Mutations in an antibody Fv directed at peptide-methionine (R)-S-oxide reductase

This site on a eukaryotic peptide-methionine (R)-S-oxide reductase consists mostly of loops, in which aromatic rings lie among acidic and basic side chains. A binder must cover the rings while giving the neighboring charges either a partner or access to water.

Target sequence: MAAPGSVQKSEEEWRAVLSPEQFRILREKGTEPKFTGEYDKVFEEGVYNCSGCGTPLYKSTTKFDSGCGWPAFYEGLPGAINRSPDPDGRRTEITCAACGGHLGHVFKGEGHKVPTDERHCVNSVSVKLVPGKSTL

Starting Fv: VH: EVQLVQSGAEVKKPGASVKVSCKASGYTFTSSNFHWVRQAPGQGLEWIGGIIRDDGETIYRRKFQGRVTMTADTSTSTVYMELSSLRSEDTAVYYCARGLGSYFAYWGQGTLVTVSS VL: DVQVTQSPSSLSASVGDRVTITCRSSQSITIYRGSSDLSWYLHKPGKAPQLLIYESSNRASGVPDRFSGSGSGTDFTLTISSLQPEDFATYYCMQGYGIPWTFGQGTKVEIK

A model of the two together, with the target as the first chain:
């Protein structure tokens, strides 16, 4: 797993390697439209990597159906996810620890039947599923 | 111990609007995954729409798009559904419901809205 | 739109009977290995609906173990192994896989 901040690129360098939509979401903190993302209802085995830098972020075993129109995970891989409050203090942003790419937001205490009672609400465009057996 | 308590029955004339409230308790409030379902007399349950994220993002069933607005007030732990341009076929019991996934885990007691001349 | 259809529309049964209600979706609603976005609700007049089963087979908190859900893909079943007096109600299935979320037409379970 890449160290925090280990992947740094200039804005120009990011624009050269990311699609326009990836740049808008990962670097400009955009959000994909609800119920349209590639991984919203996908529950295949594998690891979800940052689509910007390739760092492993989530195991498929932590993915669950939140009903909210975006992919949901209840726990990231150790050290993979940074959290920071939004400027207005209402939501908590989650980012790739390695490259700072925007993933979405984390919500707590919603009563989901998952070990952490957390929902990492993640844009499909921010991650890429690498299929294969996911084990701990 | 999650509880959803809805506002009381309403009688409205055709063309008017109604705003139904749903106050949540028993957990740390978030407006995400709050939905409204109705049942007209002699009919089954019909999903109207919901608030799917606590920043106010919504999704509405197409037949209600343009007539329904769903909102939340975090300070009072209350969600609202407003339905405008009422018709007699909008007479129904309206339920708020909180989902935990793609299903409705908790329900309010229902609010009868009667639309008649 | 994904539609769900229940069978039967109504049935009569006695306390202690095994009751089976089926729900069929117009397309596969599978989400996770062994799970589908299908839920079952109990509804009595004048009361709020009550969740019984979520994700096709999981019993909701506080729901007696006489209620079970099964099925996959497009065909789903709610089973009440030994009907109790409080179980006379209308039962609804709902799919949560695709927008709009849709309910079956309901199955009224009546006392014989």
């Amino acid at each position: 797993m890449a160290a925090p901040g280990s992947v740094q690129k200039s804005e120009e360098e990011w624009r050269a390697v990311l699609s326009p939509e990836q740049f808008r979401i990962l670097r400009e903190k955009g959000t994909e439209p609800k119920f349209t993302g590639e991984y919203d209802k996908v529950f295949e085995e594998g690891v979800y990597n940052c689509s910007g830098c390739g760092t492993p972020l989530y195991k498929s075993t932590t993915k669950f159906d939140s009903g909210c129109g975006w992919p949901a995970f209840y726990e990231g891989l150790p050290g993979a996810i940074n959290r920071s409050p939004d400027p207005d203090g209402r939501r908590t942003e989650i980012t790739c620890a390695a490259c700072g790419g925007h993933l979405g937001h984390v919500f707590k205490g919603e009563g989901h039947k998952v070990p952490t009672d957390e929902r990492h609400c993640v844009n499909s465009v921010s991650v890429k599923l690498v299929p294969g057996k996911s084990t701990l | 111990e999650v509880q959803l308590v809805q506002s009381g029955a309403e009688v409205k004339k055709p063309g008017a609007s109604v705003k139904v409230s749903c106050k949540a308790s028993g957990y740390t409030f978030t407006s995400s995954n709050f939905h409204w379902v109705r049942q007209a007399p002699g009919q089954g349950l019909e999903w109207i729409g919901g608030i799917i994220r606590d920043d106010g993002e919504t999704i509405y069933r197409r037949k209600f798009q343009g007539r329904v607005t769903m909102t939340a007030d975090t300070s009072t732990s209350t969600v609202y559904m407003e339905l405008s341009s009422l018709r007699s076929e909008d007479t129904a019991v309206y339920y708020c419901a909180r989902g935990l996934g793609s299903y409705f885990a908790y329900w309010g007691q229902g609010t009868l809205v009667t639309v008649s001349s | 739109d994904v539609q769900v259809t229940q069978s039967p529309s109504s049935l009569s049964a006695s306390v202690g009977d095994r009751v089976t209600i089926t729900c069929r979706s117009s397309q596969s609603i599978t989400i996770y290995r062994g799970s589908s976005d299908l839920s079952w609700y109990l509804h009595k007049p004048g009361k709020a609906p009550q969740l019984l089963i979520y994700e096709s087979s999981n019993r909701a908190s506080g729901v007696p173990d006489r209620f079970s859900g099964s099925g996959s893909g497009t065909d789903f079943t709610l089973t009440i192994s030994s009907l109790q007096p409080e179980d006379f109600a209308t039962y609804y299935c709902m799919q949560g896989y695709g927008i709009p979320w849709t309910f079956g037409q309901g199955t009224k379970v009546e006392i014989k």

All structures and binding effects described here come from computational prediction, not measurement. The prefixes H: and L: mark the antibody's heavy and light chains, and target residues have no prefix. Numbering is sequential along each chain rather than by an antibody scheme. Each variant is compared with the working design, the best one up to that point.

The first variant changes H:serine 102 to asparagine in CDR-H3, where the serine hydrogen-bonds to Lys41 and Asp65. It is predicted to bind worse, and the starting Fv remains the working design. No reliable structure emerges, but the longer amide may fit poorly where a small hydroxyl reaches both charges.

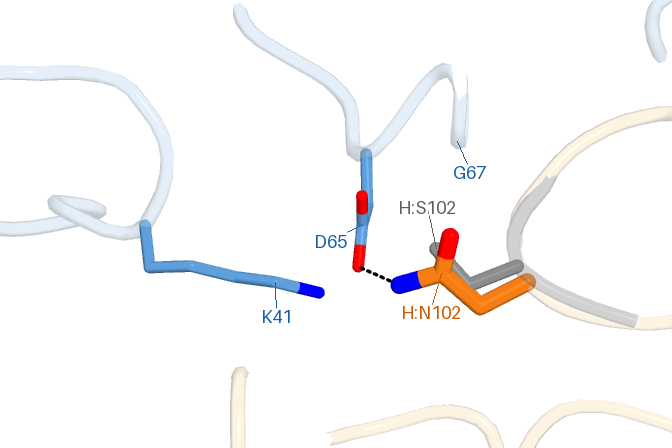
H:serine 102 to asparagine near Lys41 and Asp65, with the old side chain gray, the new one orange and target residues blue. Each close-up shows one of several predicted models, with close polar atoms joined by dashes; the text goes by what most predictions agree on, which may be fewer bonds.

Next, H:serine 32 to proline is paired with H:tyrosine 103 to aspartate. The CDR-H1 serine hydrogen-bonds to Glu110, and the CDR-H3 tyrosine grazes Lys113. Predicted affinity decreases sharply, and both are discarded. The binding geometry is uncertain. Proline lacks the hydroxyl and restricts the backbone, but losing the tyrosine ring could also matter.

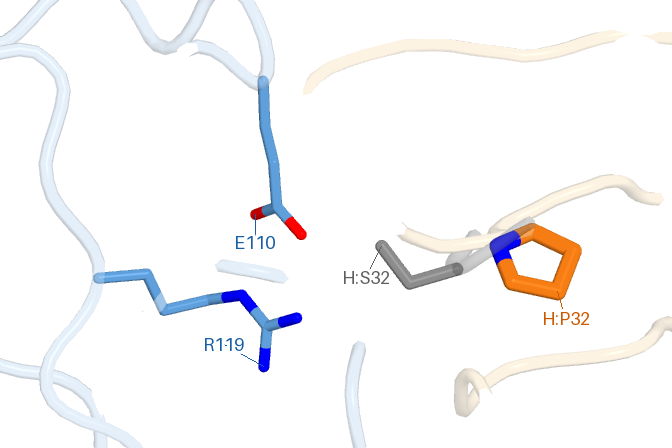
H:serine 32 to proline, with Glu110 and Arg119.

In CDR-H2, H:arginine 53 to leucine replaces a side chain that rests on Trp70, close to the similarly charged Arg91. The mutation is predicted to stabilize the complex and joins the working design. Leucine makes no persistent target contact, but H:Ser31 now meets Phe107 and hydrogen-bonds to Glu110, and H:Gly101 forms a backbone-to-backbone hydrogen bond with Ser66. Relief of charge repulsion probably lets the neighboring loops settle.

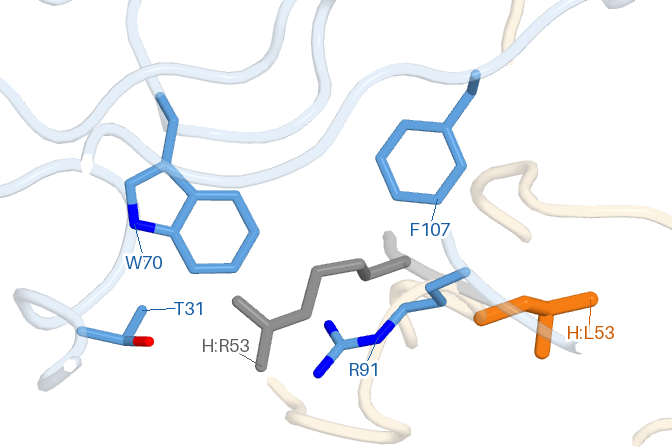
H:arginine 53 to leucine, with Trp70, Arg91 and Phe107.

Another variant combines H:serine 102 to asparagine with L:tyrosine 97 to methionine. The serine bonds to Lys41 and Asp65, while the CDR-L3 tyrosine lies against Lys41. The pair is far inferior by the score and is dropped. It cannot be placed reliably, though disturbing two partners of one lysine is a plausible cause.

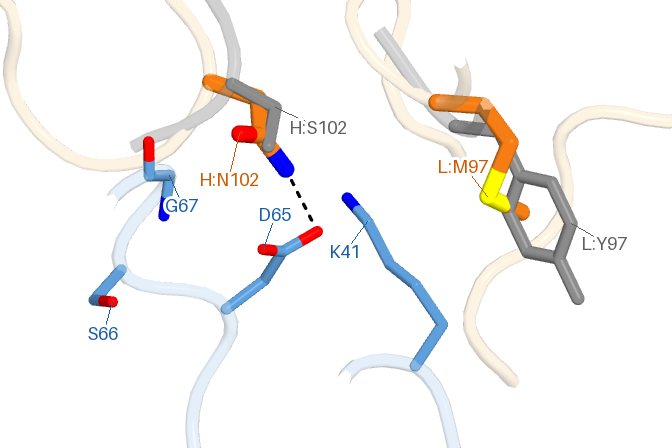
H:serine 102 to asparagine and L:tyrosine 97 to methionine, with Lys41 and Asp65.

L:tyrosine 32 to asparagine and L:isoleucine 99 to tyrosine together alter residues that touch Phe43 and Phe35, respectively. This variant is predicted to bind much worse and is not kept. Its contacts are unresolved. Asparagine may cover Phe43 poorly, or tyrosine may crowd Phe35.

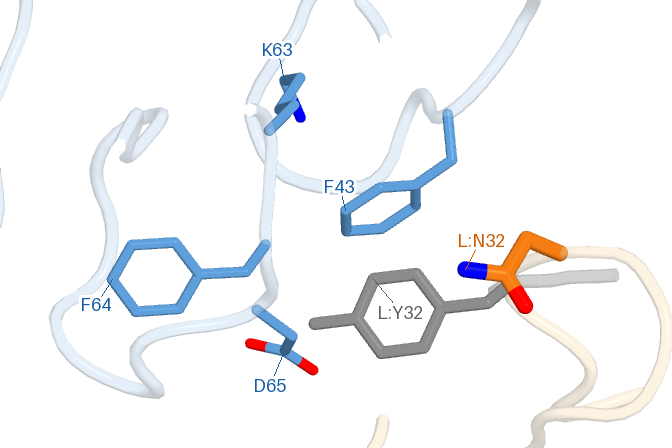
L:tyrosine 32 to asparagine, with Phe43, Phe64 and Asp65.

In CDR-L2, L:alanine 60 to glutamate adds a charge at a position with no lasting target contact. Predicted affinity is essentially unchanged, so the working design keeps alanine. The glutamate forms a salt bridge with Lys113, and L:Tyr54 also meets that lysine. The cost of removing water from the charges may offset their attraction.

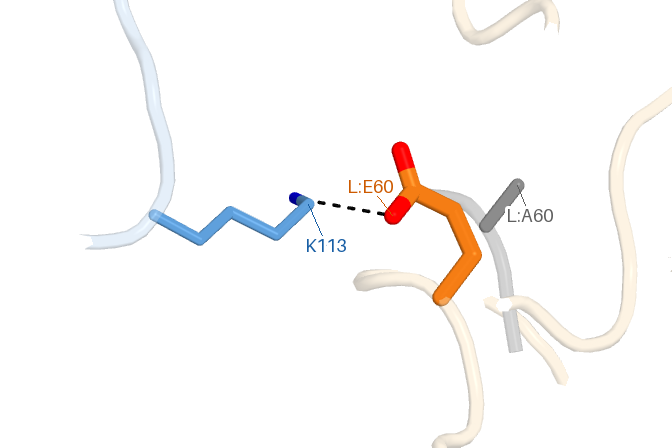
L:alanine 60 to glutamate, with Lys113.

L:tyrosine 97 to arginine replaces the ring lying against Lys41. The result is inferior by the score, and tyrosine stays. Arginine still touches Lys41, and L:Glu55 is no longer close to the like-charged Asp65. Any such relief is presumably outweighed by placing a cation, instead of a ring, beside the lysine.

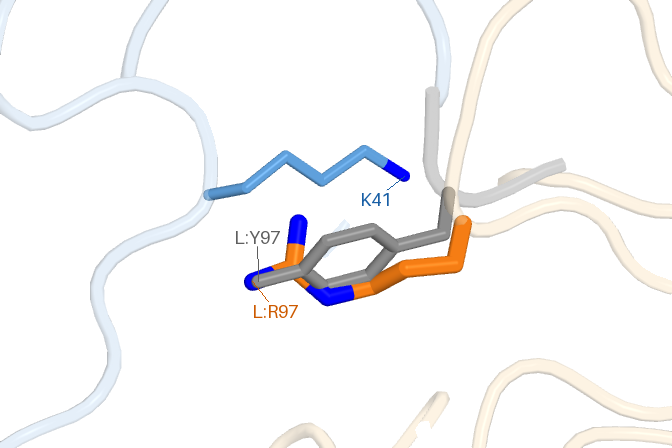
L:tyrosine 97 to arginine, with Lys41.

In the same loop, L:glycine 96 to aspartate accompanies L:tyrosine 97 to aspartate. Both original residues engage Lys41, the glycine through a backbone hydrogen bond. The pair is predicted to destabilize the complex greatly and is set aside. No dependable structure is available, but added negative charge apparently cannot substitute for the glycine's compactness, the tyrosine's surface, or both.

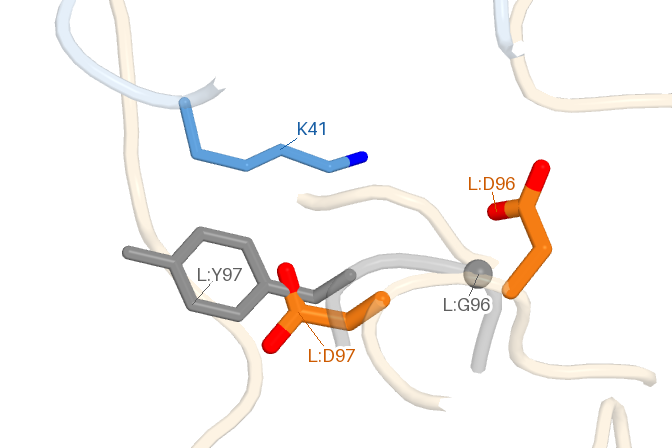
L:glycine 96 to aspartate and L:tyrosine 97 to aspartate, with Lys41.

H:asparagine 33 to glycine is tested with L:aspartate 37 to glycine. The asparagine bonds to the Gly67 backbone and touches Cys68, while the aspartate, near Asp65, forms a salt bridge with Lys41. Predicted affinity decreases steeply, and neither is retained. The new arrangement is uncertain. Removing these side chains probably sacrifices their contacts and may loosen both CDR1 loops.

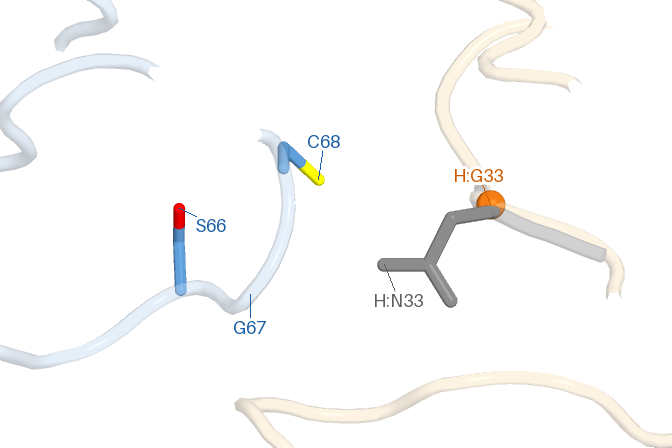
H:asparagine 33 to glycine, with Ser66, Gly67 and Cys68.

In CDR-H3, H:glycine 101 to threonine changes the residue whose backbone pairs with that of Ser66. The variant is predicted to bind far worse, so glycine remains. The complex is not modelled with confidence, but a branched side chain could obstruct this close approach or disfavor the loop's conformation.

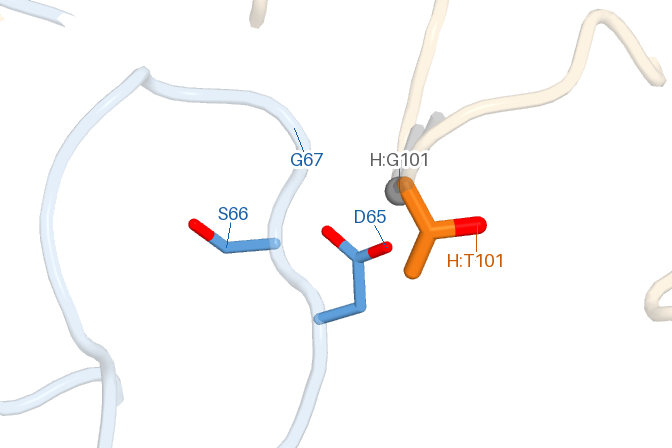
H:glycine 101 to threonine, with Asp65, Ser66 and Gly67.

H:leucine 53 to threonine is combined with L:tyrosine 32 to lysine. The leucine has no consistent target partner, whereas the CDR-L1 tyrosine rests on Phe43. By the score the combination is inferior, and the working design stands. Threonine touches Trp70, lysine still reaches Phe43, and H:Tyr27 and H:Thr28 gain contacts with Glu110 and Gly109, respectively. However, H:Ser31 loses Phe107 and Glu110, and H:Asp54 loses a salt bridge with Arg119. These losses, or poorer coverage of Phe43, may explain the decline.

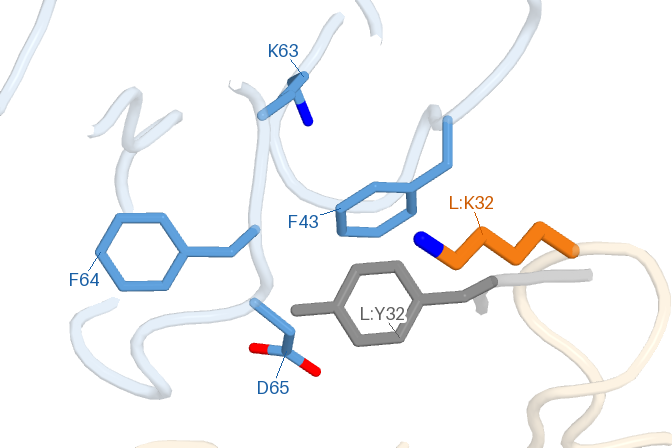
L:tyrosine 32 to lysine, with Phe43, Lys63 and Phe64.

The next variant joins H:isoleucine 52 to methionine with L:alanine 60 to glutamate. The CDR-H2 isoleucine touches Lys34, Cys68 and Trp70, while the alanine has no regular target contact. Predicted affinity increases, and both mutations are carried forward. Methionine lies against Lys34 and Phe35, H:Asp54 gains a salt bridge with Lys34, and H:Glu57 bonds to that lysine's backbone. L:Glu60 and L:Tyr54 again engage Lys113. Since L:Glu60 alone made little difference, the gain probably comes from the flexible methionine, by itself or in combination.

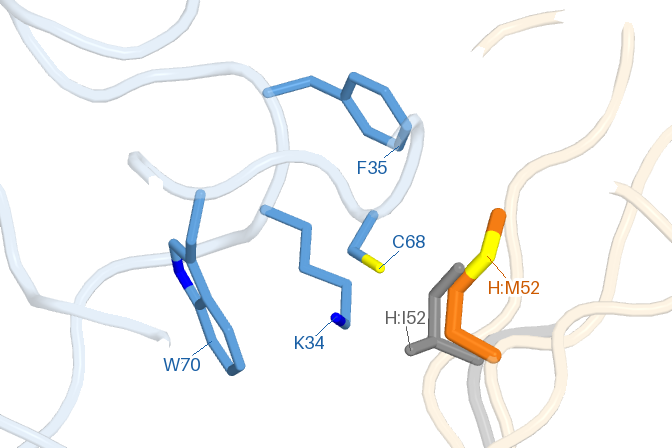
H:isoleucine 52 to methionine, with Lys34, Phe35, Cys68 and Trp70.

H:methionine 52 to phenylalanine then comes with H:glutamate 57 to glutamine. The methionine contacts Lys34 and Phe35, and the glutamate touches Lys34 and bonds to its backbone. This variant is predicted to bind better and becomes the working design. Phenylalanine keeps both contacts and adds Cys68, while glutamine preserves those of glutamate. The backbones of H:Thr30, H:Leu53 and H:Asp54 gain hydrogen bonds to Arg90. The ring may fill this patch more completely, although the two mutations' effects cannot be separated.

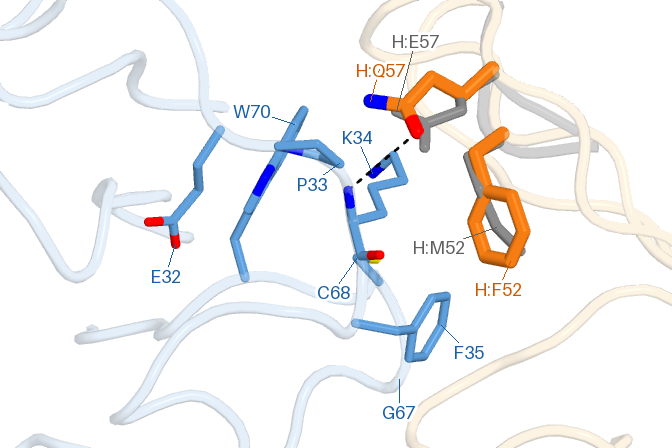
H:methionine 52 to phenylalanine and H:glutamate 57 to glutamine, with Lys34, Phe35 and Cys68.

H:phenylalanine 52 to aspartate and H:glutamine 57 to glutamate replace the ring against Lys34, Phe35 and Cys68 and the amide beside Lys34. Together they are predicted to destabilize the complex and are not adopted. Aspartate only brushes Lys34, Cys68 and Trp70, while glutamate keeps the Lys34 contacts and reaches Trp70. H:Asn33 gains contacts with Lys34 and Cys68, and H:Asp54 a salt bridge with Arg90. However, H:Thr28 loses its hydrogen bond to Gly109, as do H:Thr30 and H:Leu53 to Arg90. The new interactions seem insufficient to replace these bonds and the nonpolar packing.

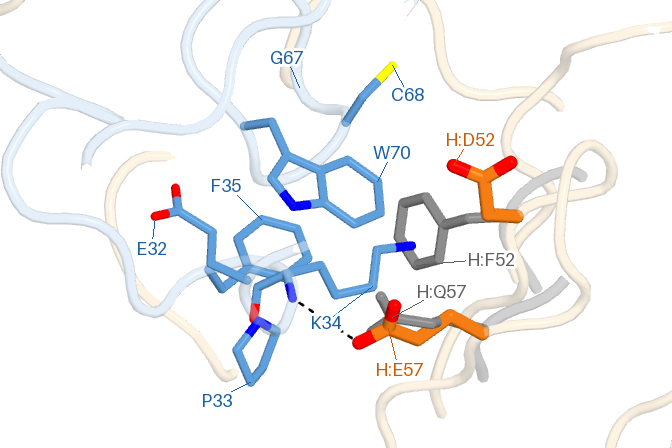
H:phenylalanine 52 to aspartate and H:glutamine 57 to glutamate, with Lys34, Phe35, Cys68 and Trp70.

The best design overall carries H:Phe52, H:Leu53, H:Gln57 and L:Glu60. It is predicted to bind far better than the starting Fv, and its interface is modelled with confidence.

Final Fv: VH: EVQLVQSGAEVKKPGASVKVSCKASGYTFTSSNFHWVRQAPGQGLEWIGGIFLDDGQTIYRRKFQGRVTMTADTSTSTVYMELSSLRSEDTAVYYCARGLGSYFAYWGQGTLVTVSS VL: DVQVTQSPSSLSASVGDRVTITCRSSQSITIYRGSSDLSWYLHKPGKAPQLLIYESSNRESGVPDRFSGSGSGTDFTLTISSLQPEDFATYYCMQGYGIPWTFGQGTKVEIK

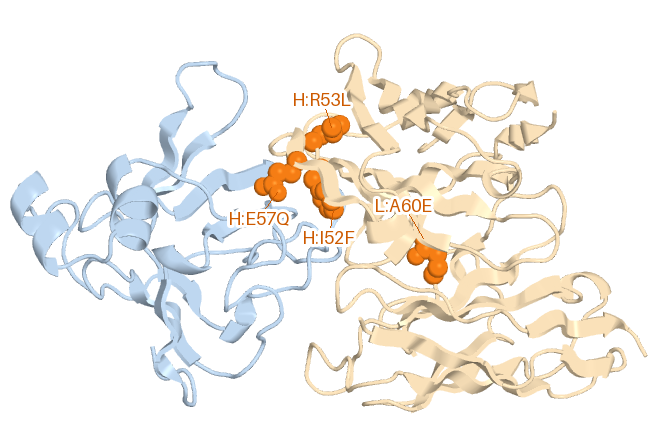
The final complex, with the target pale blue, the binder pale orange and side chains that differ from the start as orange spheres.

For this target, the predictions favor a large nonpolar side chain at H:52, against Lys34, Phe35 and Cys68, with glutamine at H:57 bonding to the Lys34 backbone. They prefer uncharged leucine at H:53, next to H:Asp54, which pairs with Lys34 and Arg119. Small residues suit CDR-H3, glycine at H:101 and serine at H:102. Lys41 appears best served by that serine together with L:Asp37, L:Gly96 and L:Tyr97, while L:Tyr32 and L:Ile99 cover Phe43 and Phe35, although several of these positions were varied only in pairs. The L:Glu60 salt bridge offers little alone. The predictions argue against positive charge beside Arg91 or Lys41, extra bulk at H:101 or H:102, and trading an aromatic ring for an acid merely because a lysine is nearby.